# Notebook: a helical minibinder on the face of a ferredoxin subunit

The target is a bacterial non-heme iron oxygenase ferredoxin subunit, the kind of protein that passes electrons to its partner oxygenase. The site poses a mixed chemical problem. A greasy strip of strand residues lies beside loops rich in acidic side chains, so a binder has to cover oily surface and answer negative charge within one small footprint. Every structure and every verdict on binding here comes from computation; nothing has been measured at the bench.

Target sequence: MARFVKVADVGEVPPGTVKLVFVEGFPVALYNVEGQVYATDDTCTHDEASMSEGKLTGPVIKCYLHGAEYDVRTGKVLRMPAVAPLNTHAVKVEGKEIWVSLDGQGQGGGSL

Starting binder, 81 residues: MTELEKFQLESYLLSYRAVRRELRRTGSKESALELLREYSSPEFARKMLREFGGELSEEEREEFIKAMKNQAEMIKKRVLQ

Predicted complex (target, then binder):
């Protein structure tokens, strides 16, 4: 059974924003895409930049350093220079709390 | 970010980059694993806390030590597997 860790309250991640959180010390980025919360590794696969410092436009996160773009819902690379996808993480929203599990790839986001 | 969160992020990136660089330099997973063991050791954690953890509470310091173990496992998965 997947183990979830509470990482934030829903009010901490307004629509269209990215927030850095930590799952037992491992950095994870949370994305609010029109009321759906997704999670990926915070470390860009190309240049090791923090994804939470990037620009979120719809479901697309753009790395600030070299402009790699990823779909936050799947981790898929949308724009070079990145080649490897971001690892995604399962998100569960219960009440006003956001929970993340590192035990498997995320499938969709958590609905607010 | 809280001071603990800054400390955790910097620790993760320090170890991640060092292990990745070692693997690229040597081509040796074993050499990179040895470096990762050093960076996740209790001795290294105490050094980091002595040099940079002055504002962390005792509870936060213990949380950091636990976090380093998880960080090491994740780095192993991301870089060495």
């Amino acid at each position: 059974m997947a183990r979830f860790v509470k990482v934030a309250d829903v009010g901490e991640v307004p629509p269209g924003t990215v927030k850095l959180v930590f799952v037992e010390g491992f950095p994870v980025a949370l994305y609010n895409v029109e009321g759906q919360v997704y999670a990926t590794d915070d470390t860009c696969t190309h240049d090791e930049a923090s994804m939470s410092e990037g620009k979120l436009t719809g479901p697309v996160i753009k790395c600030y350093l070299h402009g790699a773009e990823y779909d936050v819902r799947t981790g898929k690379v949308l724009r070079m220079p990145a080649v490897a996808p971001l690892n995604t993480h399962a998100v569960k929203v219960e009440g006003k709390e956001i929970w993340v599990s590192l035990d498997g790839q995320g499938q969709g986001g958590g609905s607010l | 970010m809280t001071e603990l969160e800054k400390f955790q992020l910097e620790s993760y990136l320090l170890s991640y980059r060092a292990v990745r660089r070692e693997l690229r330099r040597t081509g040796s997973k074993e050499s990179a694993l040895e470096l990762l063991r050093e960076y996740s050791s209790p001795e290294f954690a105490r050094k980091m806390l002595r040099e940079f953890g002055g504002e962390l509470s005792e509870e936060e310091r213990e949380e950091f030590i636990k976090a380093m173990k998880n960080q090491a496992e994740m780095i192993k998965k991301r870089v060495l597997q």

In the starting model, two binder helices do most of the work. From helix 1 and the loop before it, Met1, Glu5, Gln8 and Leu9 lie against target Phe22, and Tyr12 covers target Phe26 and Pro27. Further along, Tyr16 and Arg20 meet target Glu48. From helix 4, Asn70 and Gln71 hydrogen-bond to the target backbone at Val23, Glu24 and Gly25, Met74 rests on Phe26, and Arg78 pairs with target Asp41. This design is the first incumbent.

## 1. Leucine 13 to methionine

The mutation is leucine 13 to methionine, on helix 1 of the binder. The mutant is expected to be a stronger binder than the incumbent, and it takes over that role. The direct contact hardly changes: leucine only grazes target Thr43 and Glu48, and so does methionine. Elsewhere, binder Gln71 now also rests against target Gly25. Methionine is as greasy as leucine but more flexible, which may help the helix settle, though the contacts do not prove it.

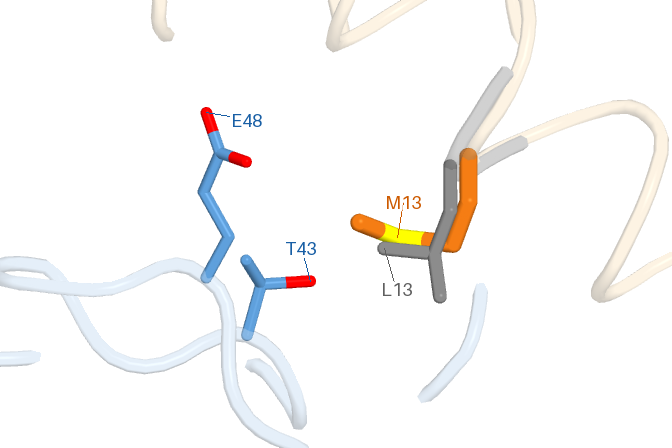
Close-up of leucine 13 to methionine, with the old side chain in gray, the new one in orange and target residues Thr43 and Glu48 in blue. Throughout, dashed lines are the polar contacts of just the one model drawn; the discussion ignores those that don't recur across predictions.

## 2. Methionine 1 to glutamine, glutamine 8 to methionine, leucine 14 to glutamate, methionine 68 to valine

This mutant carries four mutations: methionine 1 to glutamine, glutamine 8 to methionine, leucine 14 to glutamate and methionine 68 to valine. It is expected to be a weaker binder, so the incumbent stays. Met1 covers target Phe22, while Gln1 finds no steady partner. Residue 8 keeps Phe22 and Gly25 in either form, and residues 14 and 68 touch nothing before or after. Leu9 also loses target Pro27, and Asn70 loses its hydrogen bond to the Val23 backbone and its packing on Glu24. Putting a polar side chain at position 1 may cost greasy cover, but the four changes cannot be separated.

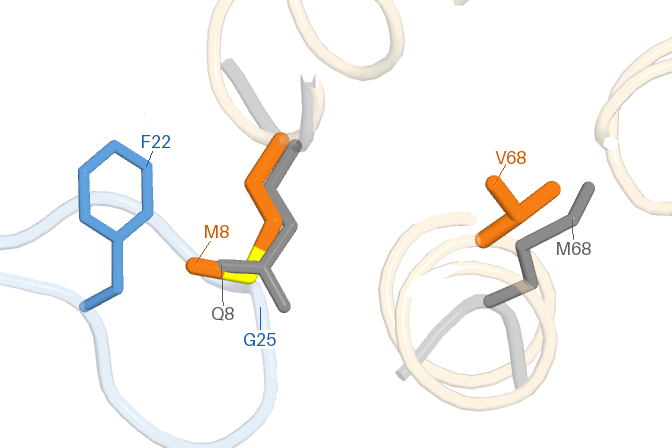
Close-up of glutamine 8 to methionine and methionine 68 to valine, with target residues Phe22 and Gly25.

## 3. Tyrosine 12 to histidine

Here tyrosine 12, in helix 1, becomes histidine. The mutant is expected to be a weaker binder and is set aside. Histidine still lies on target Phe26 and Pro27 and even gains a hydrogen bond to target Thr43, while Met13 packs more closely on Glu48. The tally of contacts therefore looks no poorer. One inference is that histidine's smaller, more polar ring covers the oily patch less well than tyrosine's, and that the added hydrogen bond does not make up for it.

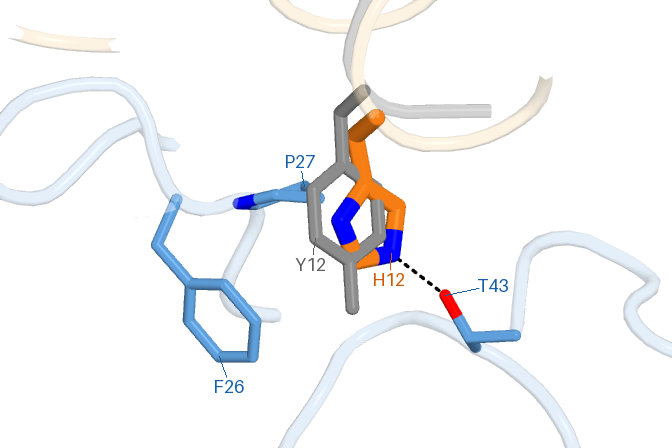
Close-up of tyrosine 12 to histidine, with target residues Phe26, Pro27 and Thr43.

## 4. Phenylalanine 7 to methionine

The mutation is phenylalanine 7 to methionine, again in helix 1. The mutant is expected to bind about as well as the incumbent, which keeps its place. Neither side chain has a steady contact with the target, so one greasy residue replaces another away from the interface. That fits the flat result.

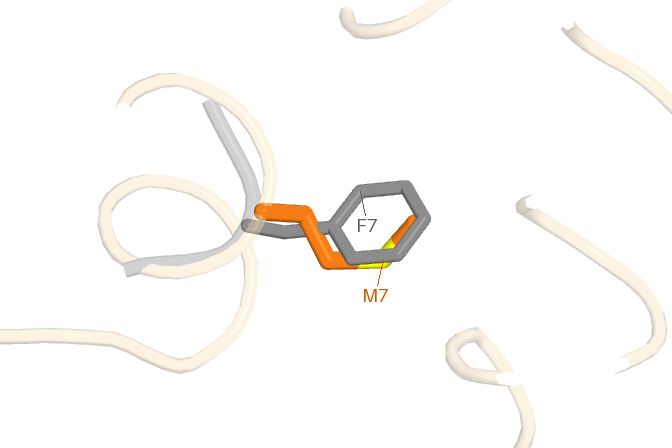
Close-up of phenylalanine 7 to methionine, where no target residue is close enough to be drawn.

## 5. Arginine 78 to glutamine

Arginine 78, on helix 4, changes to glutamine. A weaker binder is expected, and the incumbent remains. The arginine forms a salt bridge with target Asp41 and both packs on and hydrogen-bonds to target Asn87. Glutamine keeps a hydrogen bond to Asp41 and rests on Phe26, but it loses Asn87 and, having no charge, cannot form the salt bridge. Binder Arg24 picks up a salt bridge with target Glu48, which does not appear to compensate. The lost positive charge is the likeliest reason.

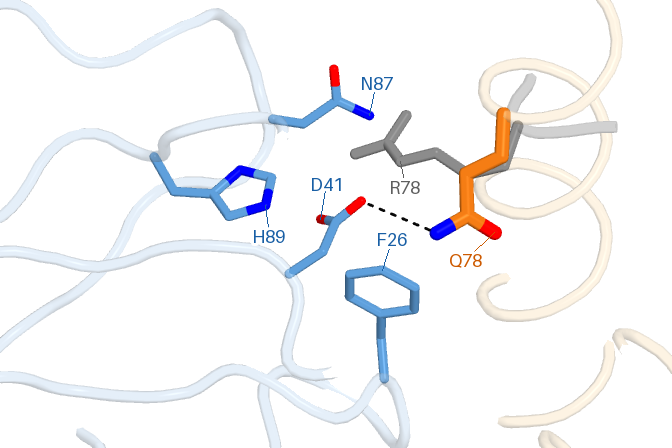
Close-up of arginine 78 to glutamine, with target residues Phe26, Asp41, Asn87 and His89.

## 6. Glutamine 8 to glutamate, arginine 20 to alanine, asparagine 70 to glycine, glutamine 71 to glutamate

Four mutations arrive together: glutamine 8 to glutamate, arginine 20 to alanine, asparagine 70 to glycine and glutamine 71 to glutamate. The mutant is expected to be a much weaker binder and is not carried forward. In the incumbent, Gln8 packs on target Phe22 and Gly25, Arg20 pairs with Glu48, and Asn70 and Gln71 hydrogen-bond to the target backbone. The prediction settles on no reliable placement for the mutant, so its new contacts cannot be read. Together the changes remove a positive charge and add two negative ones beside an acidic site, a plausible cause that cannot be pinned on any one of them.

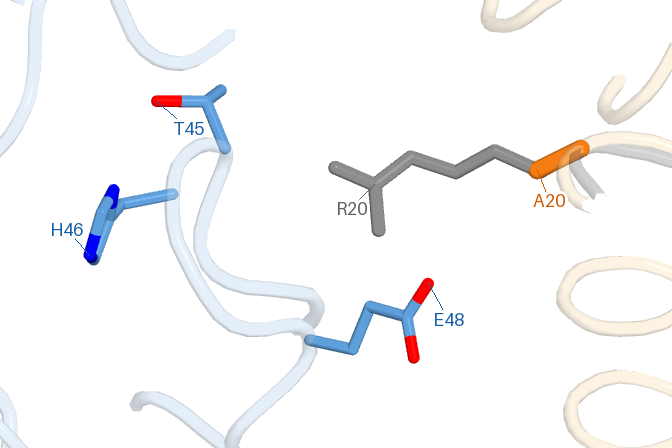
Close-up of arginine 20 to alanine, the variant laid onto the earlier design's pose, with target residues Thr45, His46 and Glu48.

## 7. Glutamine 8 to leucine

Glutamine 8 alone becomes leucine. The mutant is expected to be a weaker binder, and the incumbent stands. Both side chains pack on target Phe22 and Gly25, so the local contacts look the same. The differences lie nearby: Met1 comes away from Phe22 and Gln71 from Gly25, while Met13 gains packing on Glu48. Those two losses may account for the drop; the greasier side chain brings no visible contact in return.

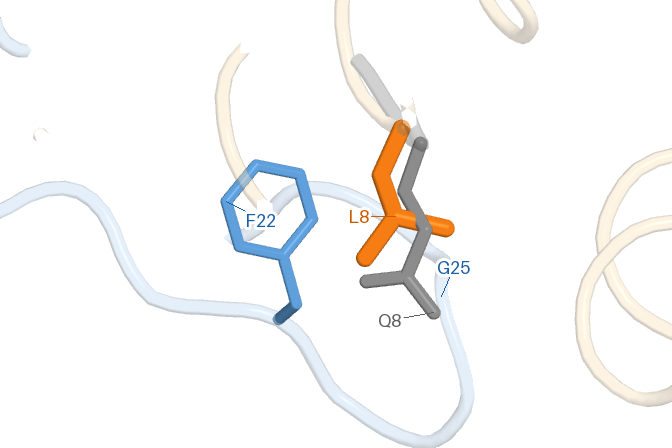
Close-up of glutamine 8 to leucine, with target residues Phe22 and Gly25.

## 8. Glutamate 5 to methionine, leucine 9 to valine, tyrosine 12 to isoleucine, methionine 13 to histidine

This mutant changes four helix 1 residues: glutamate 5 to methionine, leucine 9 to valine, tyrosine 12 to isoleucine and methionine 13 to histidine. It is expected to be a much weaker binder, and the incumbent holds. Before the change, Glu5 and Leu9 cover target Phe22, Leu9 and Tyr12 share Pro27, Tyr12 also covers Phe26, and Met13 sits at the edge of Thr43 and Glu48. Afterwards no dependable pose emerges. Losing the tyrosine ring and trimming the leucine may both thin the greasy cover, but their shares are unknown.

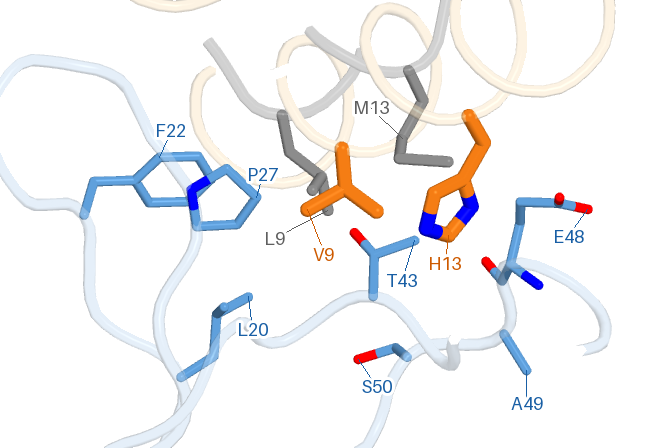
Close-up of methionine 13 to histidine and leucine 9 to valine, with target residues Leu20, Phe22, Pro27, Thr43, Glu48, Ala49 and Ser50.

## 9. Leucine 9 to isoleucine, tyrosine 12 to threonine, methionine 13 to phenylalanine, alanine 67 to glycine

The mutations are leucine 9 to isoleucine, tyrosine 12 to threonine, methionine 13 to phenylalanine and alanine 67 to glycine. A much weaker binder is expected, so nothing is kept. Three of the sites are on helix 1; Ala67 is on helix 4, where it skims target Glu24 and Gly25. The mutant's position on the target is too uncertain to interpret. Threonine is far smaller than the tyrosine that covers Phe26 and Pro27, which may matter, though the other three changes are tangled up with it.

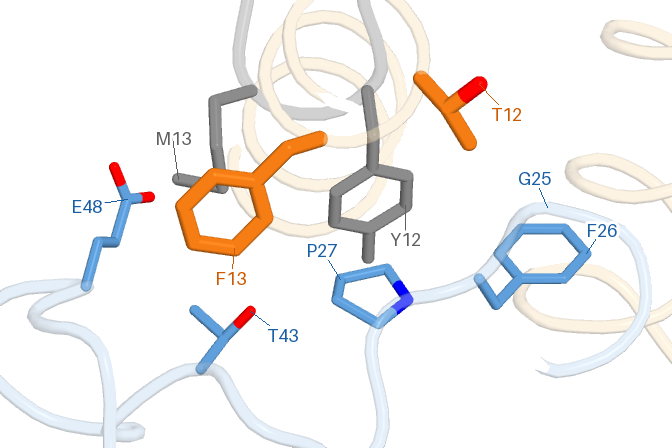
Close-up of methionine 13 to phenylalanine and tyrosine 12 to threonine, with target residues Gly25, Phe26, Pro27, Thr43 and Glu48.

## 10. Alanine 67 to valine

Now alanine 67 changes by itself, to valine. The mutant is expected to be a weaker binder and is dropped. Valine packs firmly on target Glu24 and Gly25, where alanine only brushes them, yet Gln8 loses its contact with Gly25. The added bulk may crowd a tight spot, so that a fuller local contact costs something next door.

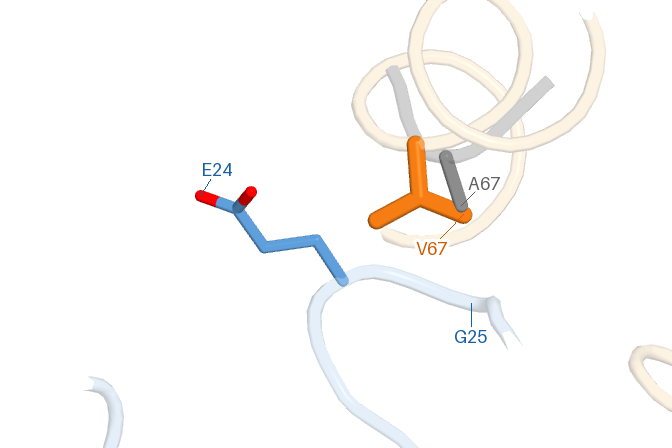
Close-up of alanine 67 to valine, with target residues Glu24 and Gly25.

## 11. Arginine 17 to serine

Arginine 17, on helix 1, becomes serine. The mutant is expected to be a much weaker binder, and the incumbent stays. In the incumbent, this arginine forms a salt bridge with target Glu48; serine merely grazes the same residue. Met13 gains packing on Glu48, and Arg20 gains a hydrogen bond to the backbone of target His46, but the outlook is still poor. Losing a positive charge opposite an acidic residue is the natural explanation.

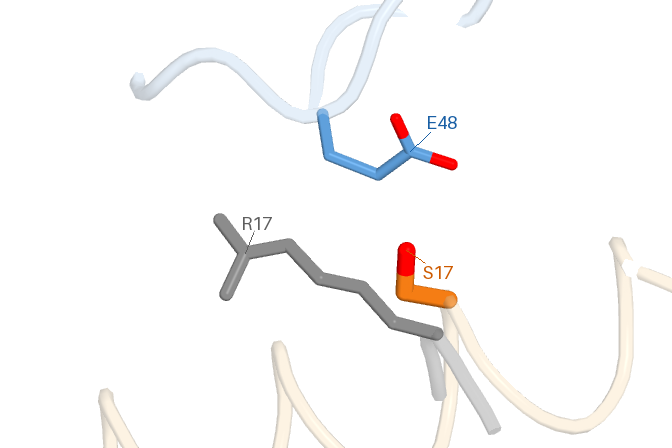
Close-up of arginine 17 to serine, with target residue Glu48.

## 12. Tyrosine 12 to methionine

Tyrosine 12 is replaced again, this time by methionine alone. The mutant is expected to be a much weaker binder and does not displace the incumbent. The tyrosine lies on target Phe26 and Pro27; with methionine, the model finds no trustworthy arrangement to compare. Methionine is greasy but has no ring, which suggests that oiliness alone does not replace tyrosine here.

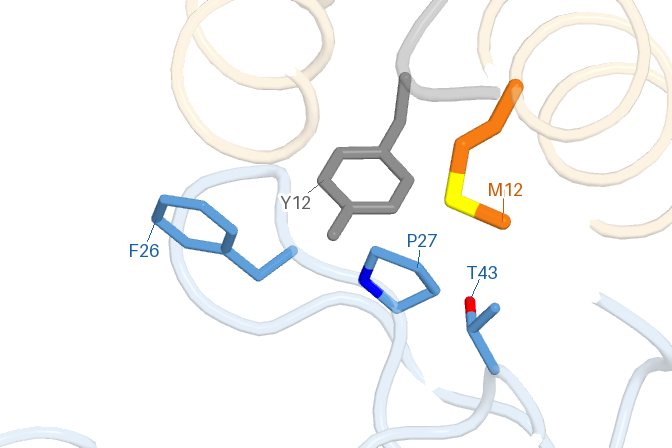
Close-up of tyrosine 12 to methionine, with target residues Phe26, Pro27 and Thr43.

## 13. Glutamate 5 to glycine, leucine 9 to isoleucine, tyrosine 16 to glycine, arginine 78 to lysine

This mutant combines glutamate 5 to glycine, leucine 9 to isoleucine, tyrosine 16 to glycine and arginine 78 to lysine. It is expected to be a much weaker binder, and the incumbent is unchanged. Tyr16 normally packs on target Thr43 and Glu48, and Arg78 engages Asp41 and Asn87. Once more the pose is too unsure for contacts to be assigned. Two glycines strip away side chains that touch the target, a likely part of the loss, but no single mutation can be blamed.

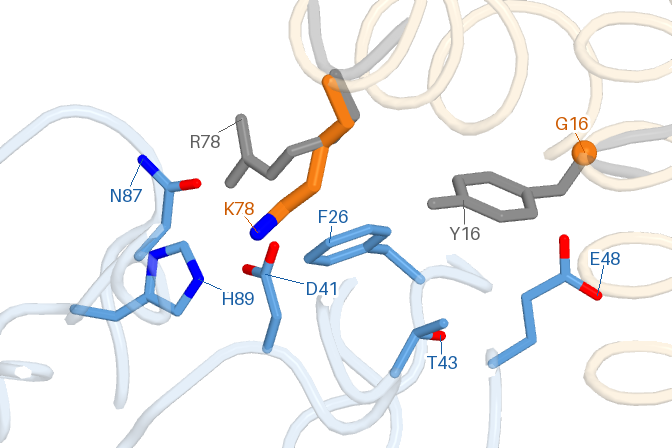
Close-up of arginine 78 to lysine and tyrosine 16 to glycine, the variant laid onto the earlier design's pose, with target residues Phe26, Asp41, Thr43, Glu48, Asn87 and His89.

## 14. Glutamate 5 to isoleucine

Glutamate 5 becomes isoleucine on its own. The mutant is expected to be level with the incumbent, which is retained. Glutamate packs on target Phe22; isoleucine does too and reaches Leu20. Ala67 gains Glu24 and Arg78 gains Phe26, but Met1 loses Phe22, Gln8 loses Gly25 and Leu9 loses Pro27. Greasy contact gained at one point seems to be offset by contact lost around it.

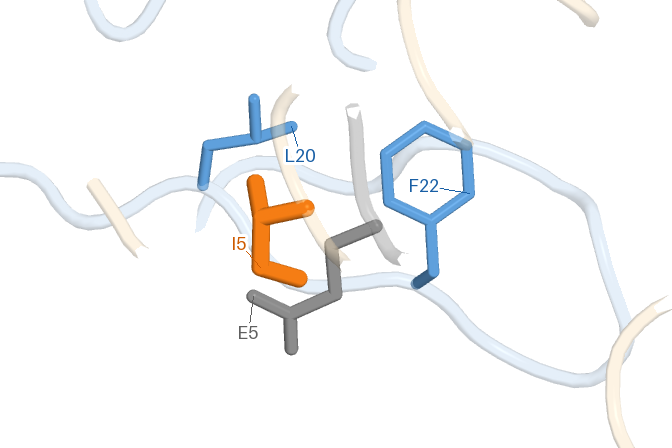
Close-up of glutamate 5 to isoleucine, with target residues Leu20 and Phe22.

## 15. Methionine 1 to isoleucine

Methionine 1, in the loop before helix 1, becomes isoleucine. The mutant is expected to be a much weaker binder and goes no further. Methionine packs on target Phe22, whereas the isoleucine version has no clear pose. Isoleucine is also greasy, but its side chain is shorter and may cover Phe22 less well.

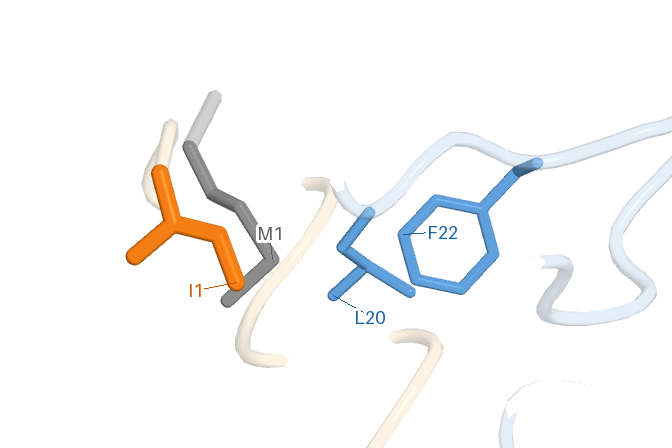
Close-up of methionine 1 to isoleucine, with target residues Leu20 and Phe22.

## 16. Methionine 13 to isoleucine

Methionine 13 changes to isoleucine. A much weaker binder is expected, so methionine stays. Isoleucine actually packs on target Thr43, which methionine barely meets, while Gln71 loses its packing on Gly25. That one lost contact hardly explains so large a drop, and the cause stays open.

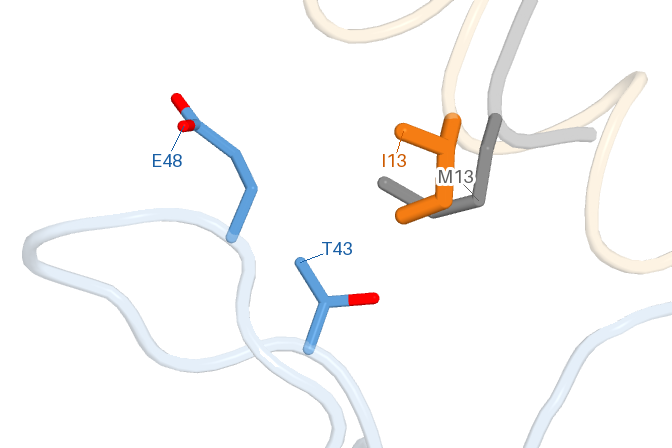
Close-up of methionine 13 to isoleucine, with target residues Thr43 and Glu48.

## 17. Leucine 9 to tyrosine

Leucine 9, on helix 1, becomes tyrosine. The mutant is expected to be a stronger binder and becomes the new incumbent. Leucine touches target Phe22 and Pro27; tyrosine keeps Phe22 and gives up Pro27. The contact list therefore does not show the gain directly. A larger aromatic side chain against Phe22 is a reasonable inference.

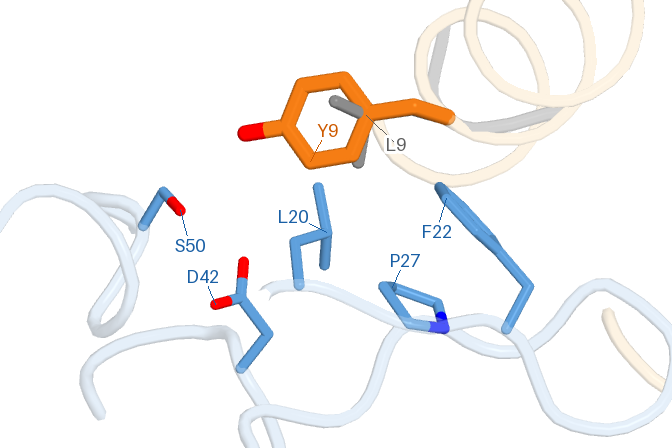
Close-up of leucine 9 to tyrosine, with target residues Leu20, Phe22, Pro27, Asp42 and Ser50.

## 18. Phenylalanine 7 to methionine, glycine 54 to lysine, glutamate 55 to glycine, glutamate 73 to arginine

The last mutant joins phenylalanine 7 to methionine, glycine 54 to lysine, glutamate 55 to glycine and glutamate 73 to arginine. It is expected to be a stronger binder and replaces the incumbent. Residues 7, 54 and 55 have no steady target contact before or after. On helix 4, Glu73 touches nothing, while Arg73 just reaches target Leu102. Nearby, Lys77 and Arg78 both gain salt bridges with target Asp103. Swapping negative for positive charge near Asp103 may favor this, but the four changes are not separated; only phenylalanine 7 to methionine has been tried alone, with no effect on an earlier incumbent.

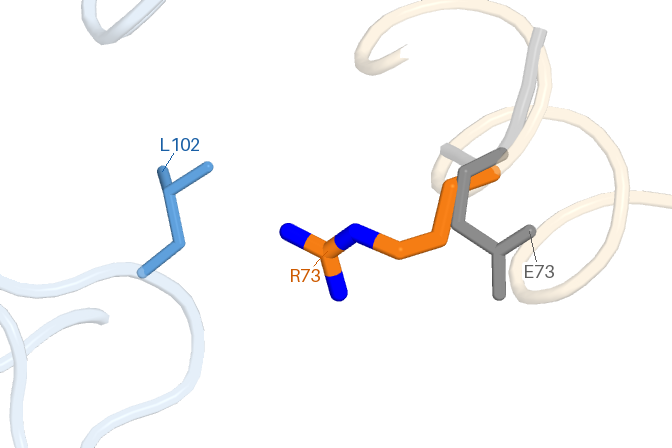
Close-up of glutamate 73 to arginine, with target residue Leu102.

The overall best is this last mutant, which is expected to be a much stronger binder than the starting design, with a confidently predicted interface.

Final binder: MTELEKMQYESYMLSYRAVRRELRRTGSKESALELLREYSSPEFARKMLREFGKGLSEEEREEFIKAMKNQARMIKKRVLQ

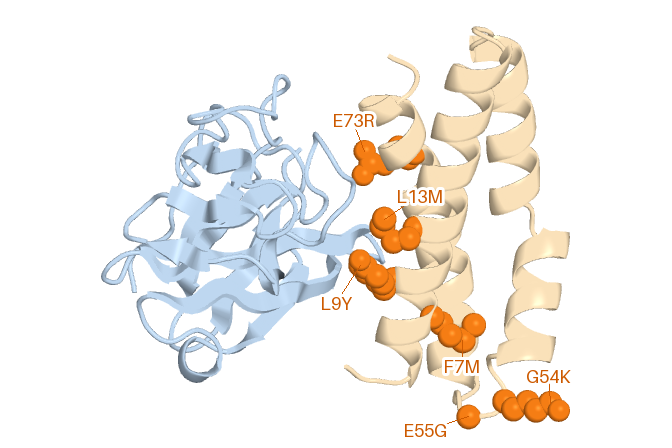
The whole final complex, target in pale blue and binder in pale orange, with the side chains that differ from the start shown as orange spheres.

## What this target wants from a binder

The predictions favor a greasy, partly aromatic face on helix 1. Position 12 carries target Phe26 and Pro27 and wants tyrosine: histidine and methionine each fare worse alone. Position 9 favors tyrosine over leucine against Phe22; valine and isoleucine appear only in failing combinations, so their own effect is unknown. Position 1 favors methionine over isoleucine, and position 13 favors methionine over both leucine and isoleucine, although its contacts are slight.

Around that face, the acidic loops favor positive charge. Arg17 opposite target Glu48 and Arg78 opposite Asp41 both look important, since uncharged replacements are expected to weaken binding. Arg20 probably helps at Glu48, but it is tested only alongside other changes. Lys77 and Arg78 meeting Asp103 in the final model point the same way.

Near target Gly25, the modelled contacts favor restraint: glutamine at position 8 over leucine, and small alanine at 67 over valine. Asn70 and Gln71 are worth keeping for their hydrogen bonds to the target backbone, though no mutant isolates them. Position 5 tolerates glutamate or isoleucine, and position 7 phenylalanine or methionine.

What to avoid, on these predictions, is removing the tyrosine at 12, losing positive charge opposite the acids, and judging a mutation by its local contacts alone, since several mutants keep or gain contacts and are still expected to bind less well.